A phenylalanine sits in the middle of the site on this target, a bacterial leucine rich repeat variant protein. It has a methionine beside it and a group of acidic side chains nearby. The binder, a 76-residue miniprotein, lays its second helix across this patch and reaches the edge with its N-terminal loop.

Target: MIDNIKEYIKLADSDDLEDNNRTKIEQLSSEVISEIIHNYPERKAWLVHNKYIPIDVLKLLCKDKNSDVRFTVAMKNKNDRYIFEILMNDPDFSIRMAVVRNKRIPIDLLKKMVNDKDDEISKEAMRILKLRDSAL

Starting binder: MDDDDYYISFEELEKEIEKIAAAAKNPTEKTRRKLLRLIKYLIRILKLLIRINPEKKPKYISLLKKLEAVFQELAQ

Predicted complex (target, then binder):
Amino acid sequence: MIDNIKEYIKLADSDDLEDNNRTKIEQLSSEVISEIIHNYPERKAWLVHNKYIPIDVLKLLCKDKNSDVRFTVAMKNKNDRYIFEILMNDPDFSIRMAVVRNKRIPIDLLKKMVNDKDDEISKEAMRILKLRDSAL
Amino acid sequence: MDDDDYYISFEELEKEIEKIAAAAKNPTEKTRRKLLRLIKYLIRILKLLIRINPEKKPKYISLLKKLEAVFQELAQ
């Protein structure tokens, strides 16, 4: 576990790839996460890559003003219905495409994305619905 | 580091990029607009994967350069 913000920053900014990897694969204390969110906003996208990031933190970050943070959340396999409901309506095409292609999306939400304003999102939603039906 | 945190593999990326490059040869205007949006989406994915998978970085950079070349060709 990484429970000190100075240790986290040292590992994240290290030239040693193993040190960088520790920030992705080790659990972070709630104090470290809170410090990043409030005092190190430039590190939020990297925080999303952590394997043990709590879902409540992802729920917060899916509303972040930085679209790169939201996009990184959209790409995670560790998402739930609340996150999908927010991000499926994102103004950013790439974020909506990431949502529609996420294998974890509930089928009823995927069906709603057939009505997306962008015809490429709608077509992808229809294509994936067909794949899910034939896989049954 | 494994790919279990994200839903796309290197092989899936490579296949989609090859399909896009093939479709980019003399496309209709509708196809051109579709490809430009898909290319932007894939570039964002590759940049994300480059940051988190340093051992695979040379492979991802190779795909990124190919995709950027296709983008420049289509954007003209």

Every structure and binding outcome here is a computational estimate, and none has been measured. Each variant carries mutations in the binder and is compared with the parent sequence, the best design up to that point.

## D5E and K34H

Together, D5E and K34H leave predicted affinity about where it was. In the binder's N-terminal loop, Glu5 keeps the backbone hydrogen bond to the target's Asn77, touches Lys51 and adds a salt bridge to Lys76. On helix 2, His34 gains a hydrogen bond to the target's Glu120. These extra polar contacts bring no net gain, so the parent sequence stays.

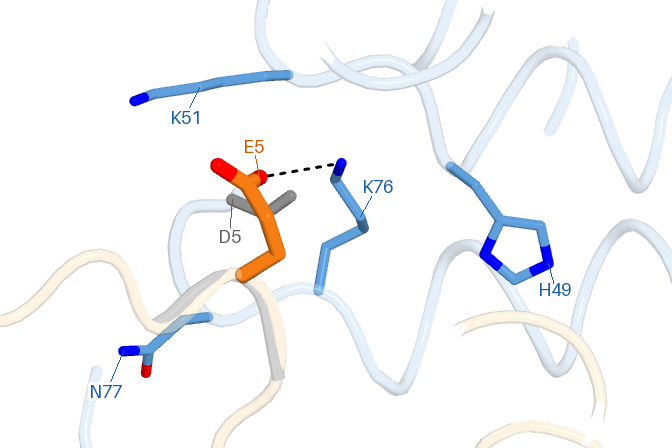
D5E beside the target's Lys51, Lys76 and Asn77, with the old side chain gray, the new one orange and target residues blue. Dashes in these pictures mark polar contacts in a single prediction; the text follows the consensus of the predictions, so the two can differ.

## R37W and N53L

The pairing of R37W and N53L is predicted to impair binding severely. Trp37 still rests against the target's Phe93 and Glu120, but it cannot make the arginine's salt bridges to Asp118 and Asp119. Leu53, in the loop after helix 2, only grazes the target's Lys24. Losing a positive charge at an acidic patch is the likelier cause, though the mutations are not tested separately.

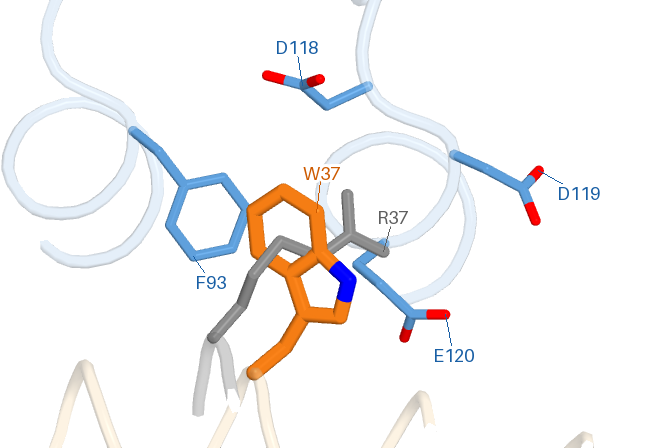
R37W with the target's Phe93, Asp118, Asp119 and Glu120.

## L38N and P54Y

With L38N and P54Y, predicted affinity is lower. Position 38 on helix 2 has little contact with the target before or after, and Tyr54 lies against the target's Leu17 just as the loop proline did. The contacts offer no clear explanation.

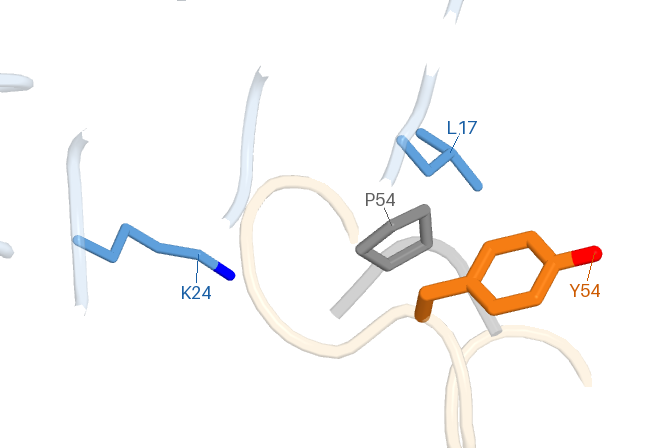
P54Y near the target's Leu17 and Lys24.

## R44Y

The calculation strongly disfavors R44Y. On helix 2, Arg44 forms salt bridges with the target's Asp68 and Asp92, hydrogen bonds to Ser67 and lies against Phe71 and Ser94. Tyrosine keeps that packing and hydrogen bonds to Ser67 and Asp68, but loses the salt bridges. Its long, rigid side chain may fit poorly in this polar corner.

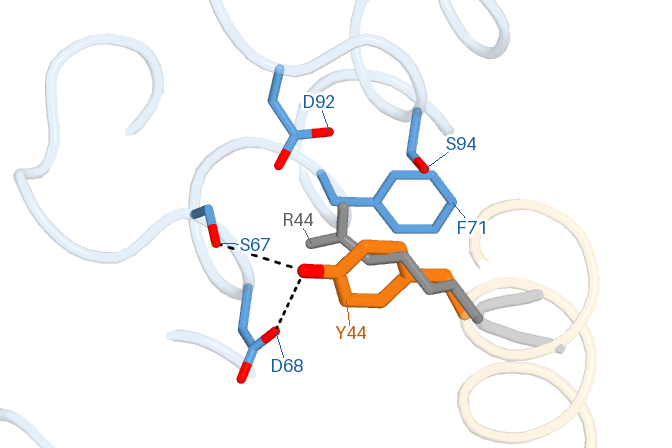
R44Y among the target's Ser67, Asp68, Phe71, Asp92 and Ser94.

## I52V

I52V makes no appreciable difference to the score. At the end of helix 2, valine keeps the backbone hydrogen bond to the target's Lys24 and the contact with His49, and also touches Trp46. The smaller branched side chain seems to do the same job.

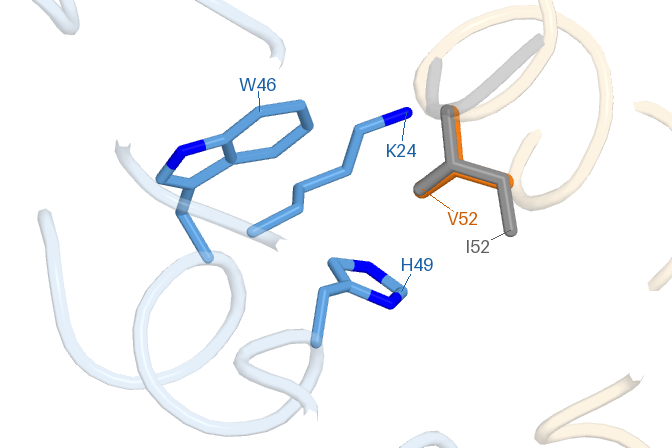
I52V with the target's Lys24, Trp46 and His49.

## E16F and R51F

A variant with E16F and R51F is inferior by the score. On helix 1, Phe16 gives up the salt bridge to the target's Arg101. On helix 2, Phe51 extends the arginine's contact with the target's Trp46 to Ala45 and His49. The broader packing does not make the pair worthwhile, and either mutation could be responsible.

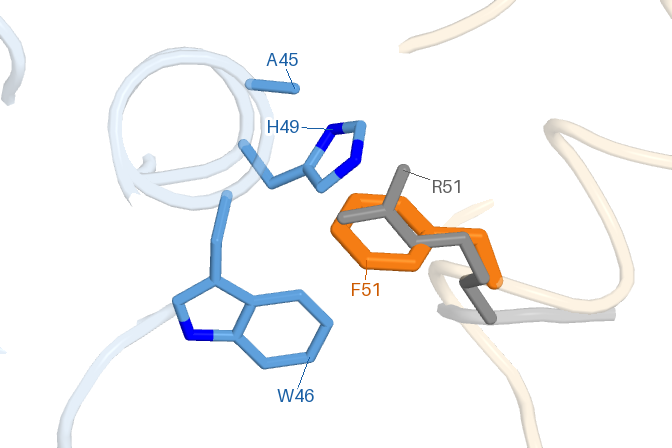
R51F beside the target's Ala45, Trp46 and His49.

## D5E and Y41G

Predicted affinity falls when D5E is combined with Y41G. Glu5 again reaches the target's Lys76. Tyr41, in the middle of helix 2, fills a space lined by the target's Phe71, Ser94, Met97, Ala98 and Arg101, which glycine leaves nearly empty. Glycine also tends to destabilize helices. Since D5E was tolerated earlier, the missing ring is the probable cause.

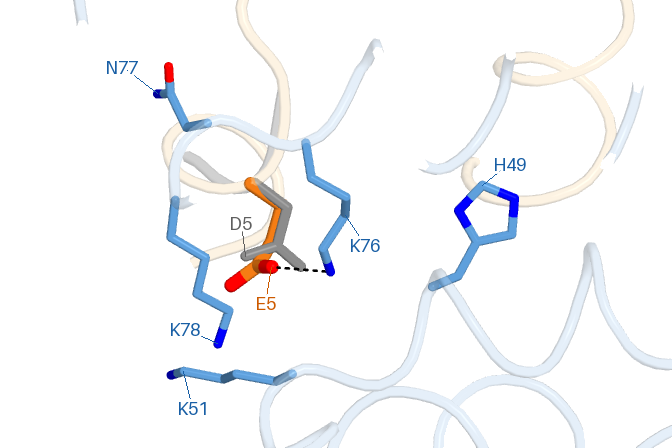
D5E near the target's Lys51, Lys76 and Asn77.

## L48Y

L48Y scores about level with the parent sequence. Leu48 on helix 2 contacts the target's His49, Phe71, Thr72 and Met75, and tyrosine keeps all but Phe71. The binder's loop also loses hydrogen bonds to the target's Asn77 and His49. There appears to be room for a ring here, but no reward.

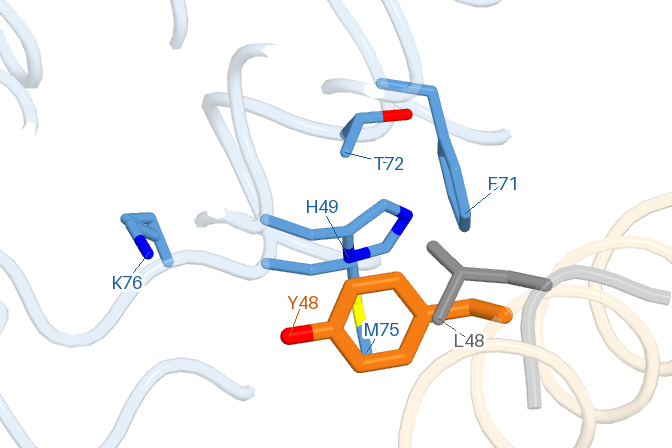
L48Y with the target's His49, Phe71, Thr72 and Met75.

## K34N and Y41F

The calculation is indifferent to K34N with Y41F. Asn34 hydrogen bonds to the target's Glu120, and Phe41 keeps all of the tyrosine's packing partners. Alongside the glycine result, this suggests that the ring matters at position 41 and the hydroxyl is dispensable.

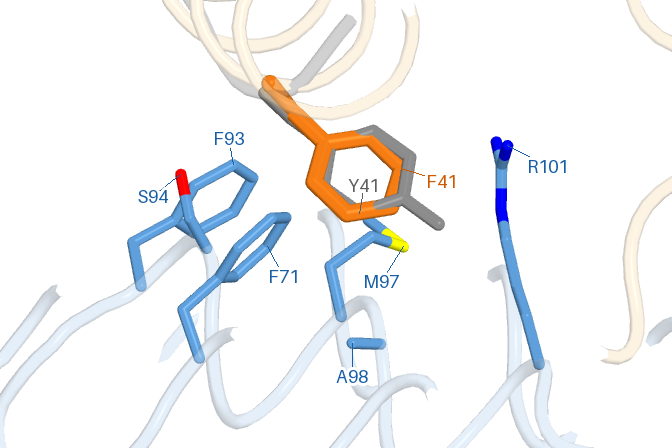
Y41F among the target's Phe71, Ser94, Met97, Ala98 and Arg101.

## K30A

Predicted binding holds steady with K30A. Lys30 on helix 2 sits close to the target's Lys123, and alanine removes this pairing of like charges without making a contact of its own. Any repulsion was probably mild, as flexible lysines can move apart.

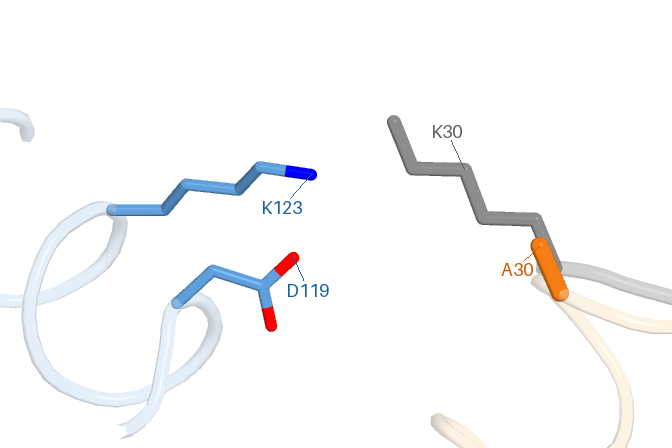
K30A near the target's Asp119 and Lys123.

## K34E

Reversing a charge with K34E has little effect on predicted affinity. Glu34 gains a salt bridge to the target's Lys123 but also sits near the acidic Asp119 and Glu120. Attraction and repulsion may cancel, although the histidine and asparagine variants suggest that this position is simply permissive.

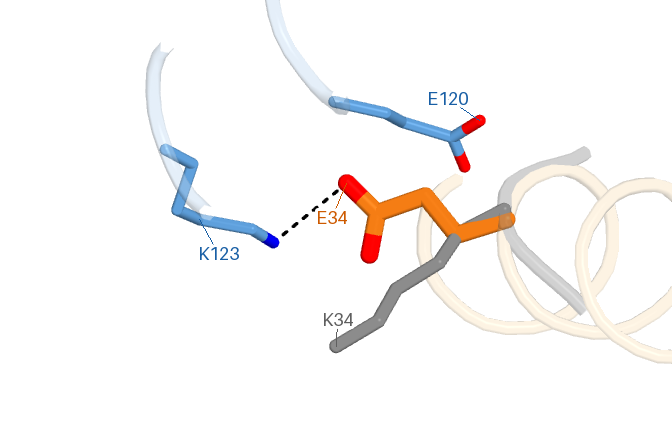
K34E with the target's Glu120 and Lys123.

## E16M

E16M is neither favored nor disfavored. Methionine loses the salt bridge to the target's Arg101, and the binder's Glu12 picks one up instead, which may compensate. Losing the Glu16 bridge therefore seems insufficient to explain the earlier result for E16F with R51F.

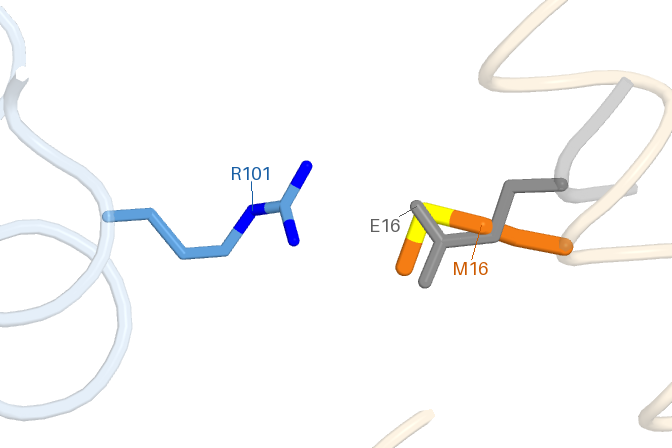
E16M beside the target's Arg101.

## I45F

I45F is predicted to impair binding. Ile45 on helix 2 fits against the target's Phe71 and Met75, while phenylalanine keeps only Met75. The binder's Tyr7 also loses its contacts with the target's Ala98. The ring is probably too bulky for this central spot.

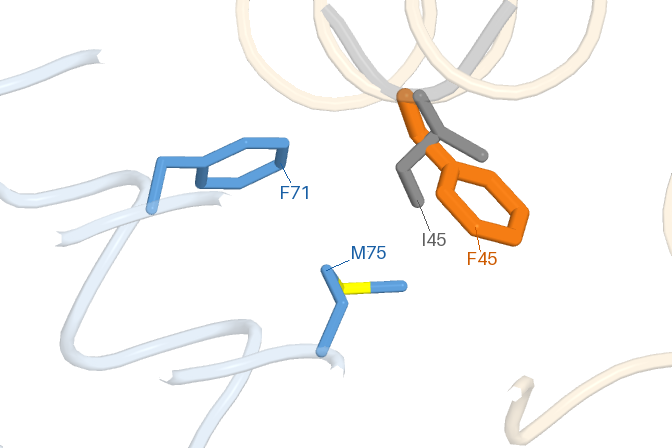
I45F with the target's Phe71 and Met75.

## R44H

R44H leaves the score essentially unchanged. Histidine retains only the packing against the target's Phe71, with none of the arginine's salt bridges or hydrogen bonds. Lost charge alone thus cannot account for the R44Y result, and tyrosine's greater bulk becomes the more plausible reason.

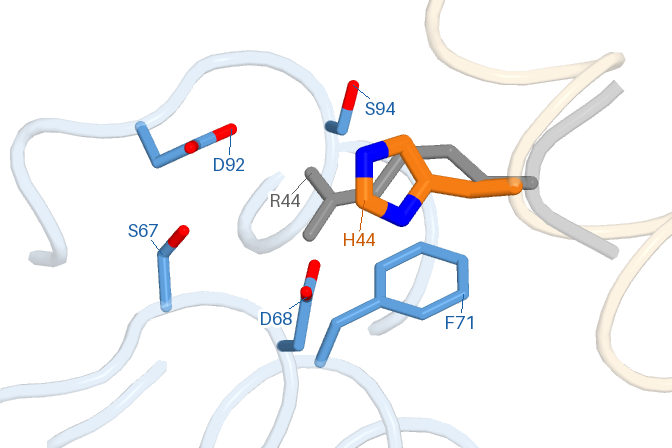
R44H among the target's Ser67, Asp68, Phe71, Asp92 and Ser94.

## Y7N

Predicted affinity is higher with Y7N. In the N-terminal loop, Tyr7 lay against the target's Met75, Ala98, Arg101 and Asn102 and hydrogen bonded to the Ala98 backbone. Asn7 trades all this for a contact with the target's Lys103, while the binder's Ile8 comes to rest on Met75. A smaller residue may let the loop settle more comfortably. This variant becomes the parent sequence.

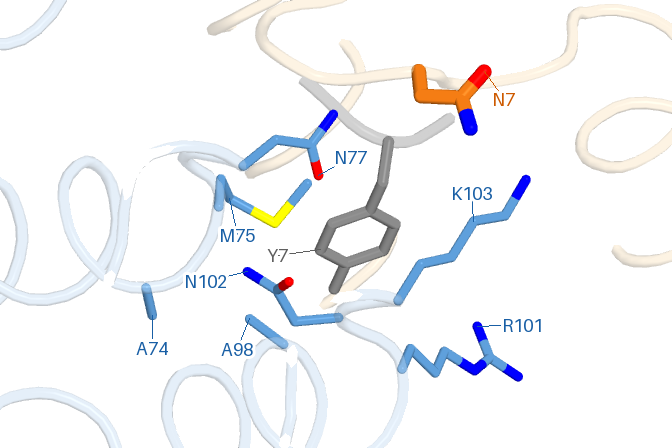
Y7N near the target's Met75, Ala98, Arg101, Asn102 and Lys103.

## D5E and R44K

Adding D5E and R44K to the new parent sequence barely moves predicted affinity. Asp5 now has a salt bridge to the target's Lys76 and backbone hydrogen bonds with Asn77, and here Glu5 loses them. Lys44 keeps the salt bridge to the target's Asp68 and the packing on Phe71 and Ser94, but drops Asp92 and Ser67. Again, the arginine's full network looks optional.

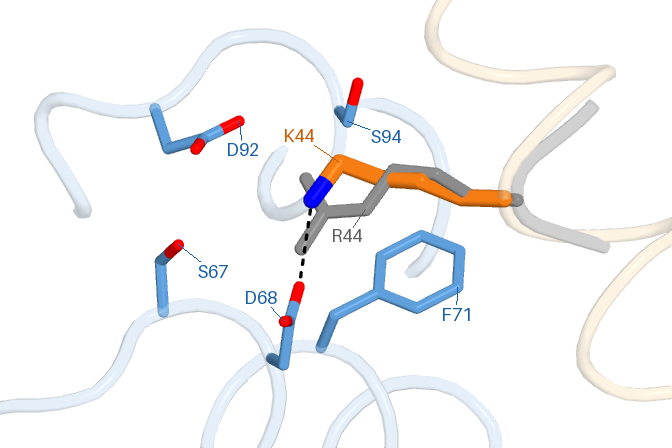
R44K with the target's Ser67, Asp68, Phe71, Asp92 and Ser94.

## Y6W and Y41R

Y6W with Y41R is far inferior by the score, and the binder shifts on the target. In the loop, Trp6 loses the tyrosine's hydrogen bond to the target's His49 and its contact with Lys76, while gaining Thr72 and a backbone hydrogen bond to Asn77. Arg41 leaves the target's Met97, Ala98 and Arg101 to form salt bridges with Asp68 and Asp92. Vacating the ring's space may be the main cost, but Trp6 could contribute.

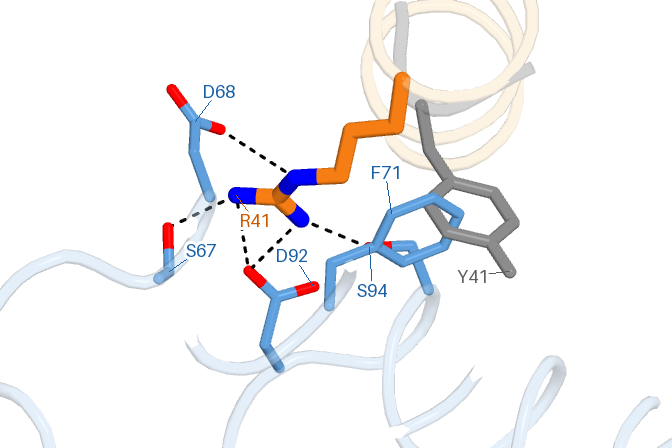
Y41R near the target's Ser67, Asp68, Phe71 and Asp92, with the old binder laid onto the new pose.

## D5E

On its own, D5E is neutral in the calculation. Glu5 keeps the salt bridge to the target's Lys76 and a backbone hydrogen bond with Asn77, and adds a contact with Lys51. Either acidic side chain appears to serve, so Asp5 stays.

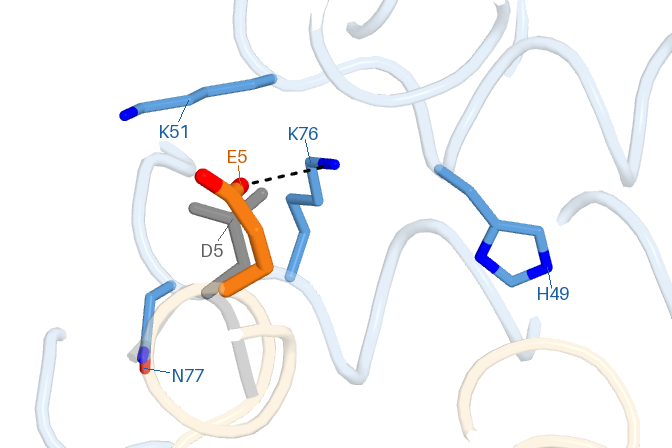
D5E beside the target's Lys51, Lys76 and Asn77.

## Y6F and L13T

The combination of Y6F and L13T is predicted to improve binding. Phe6 loses the hydrogen bond to the target's His49 but still lies against His49, Met75 and Lys76, adding Thr72 and a backbone hydrogen bond to Asn77. The binder's Asn7 now hydrogen bonds to the backbone of the target's Met75 and Arg101. Position 13 on helix 1 has no steady target contact with either residue. The loop seems better seated, though neither mutation can be credited alone. Both are kept.

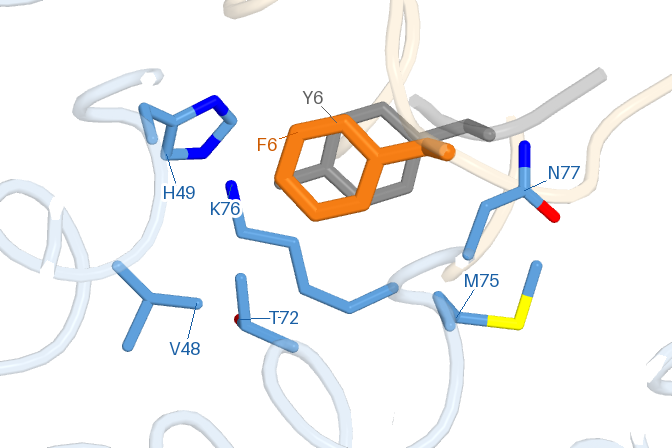
Y6F among the target's His49, Thr72, Met75, Lys76 and Asn77.

## What the target wants

The best design carries Y6F, Y7N and L13T. It is far superior to the starting binder by the score, and its interface is predicted with confidence.

Final binder: MDDDDFNISFEETEKEIEKIAAAAKNPTEKTRRKLLRLIKYLIRILKLLIRINPEKKPKYISLLKKLEAVFQELAQ

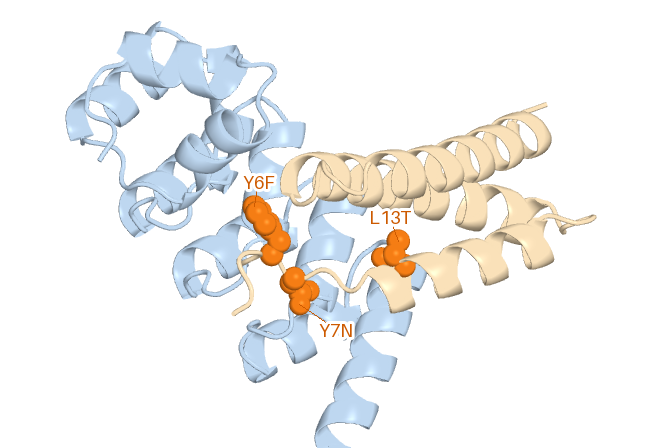
The final complex, with the target pale blue, the binder pale orange and the side chains that differ from the start as orange spheres.

The predictions favor a hydrophobic center on the binder's second helix, facing the target's Phe71 and Met75. That means tyrosine or phenylalanine at position 41 and a compact side chain such as isoleucine at 45. Arg37 looks worth keeping opposite the target's Asp118 and Asp119. Position 44 accepts arginine, lysine or histidine, while positions 30, 34, 48 and 52 tolerate the substitutions tried.

In the binder's loop, the calculation favors asparagine over tyrosine at 7, and phenylalanine at 6 together with threonine at 13 on helix 1. This arrangement puts the loop's backbone in hydrogen bonds with the target's Met75 and Asn77, with an acidic residue at 5 facing Lys76.

The predictions argue against tyrosine at 44 and phenylalanine at 45. Less certainly, because those variants carry a second mutation, they also argue against removing the ring at 41 or the positive charge at 37.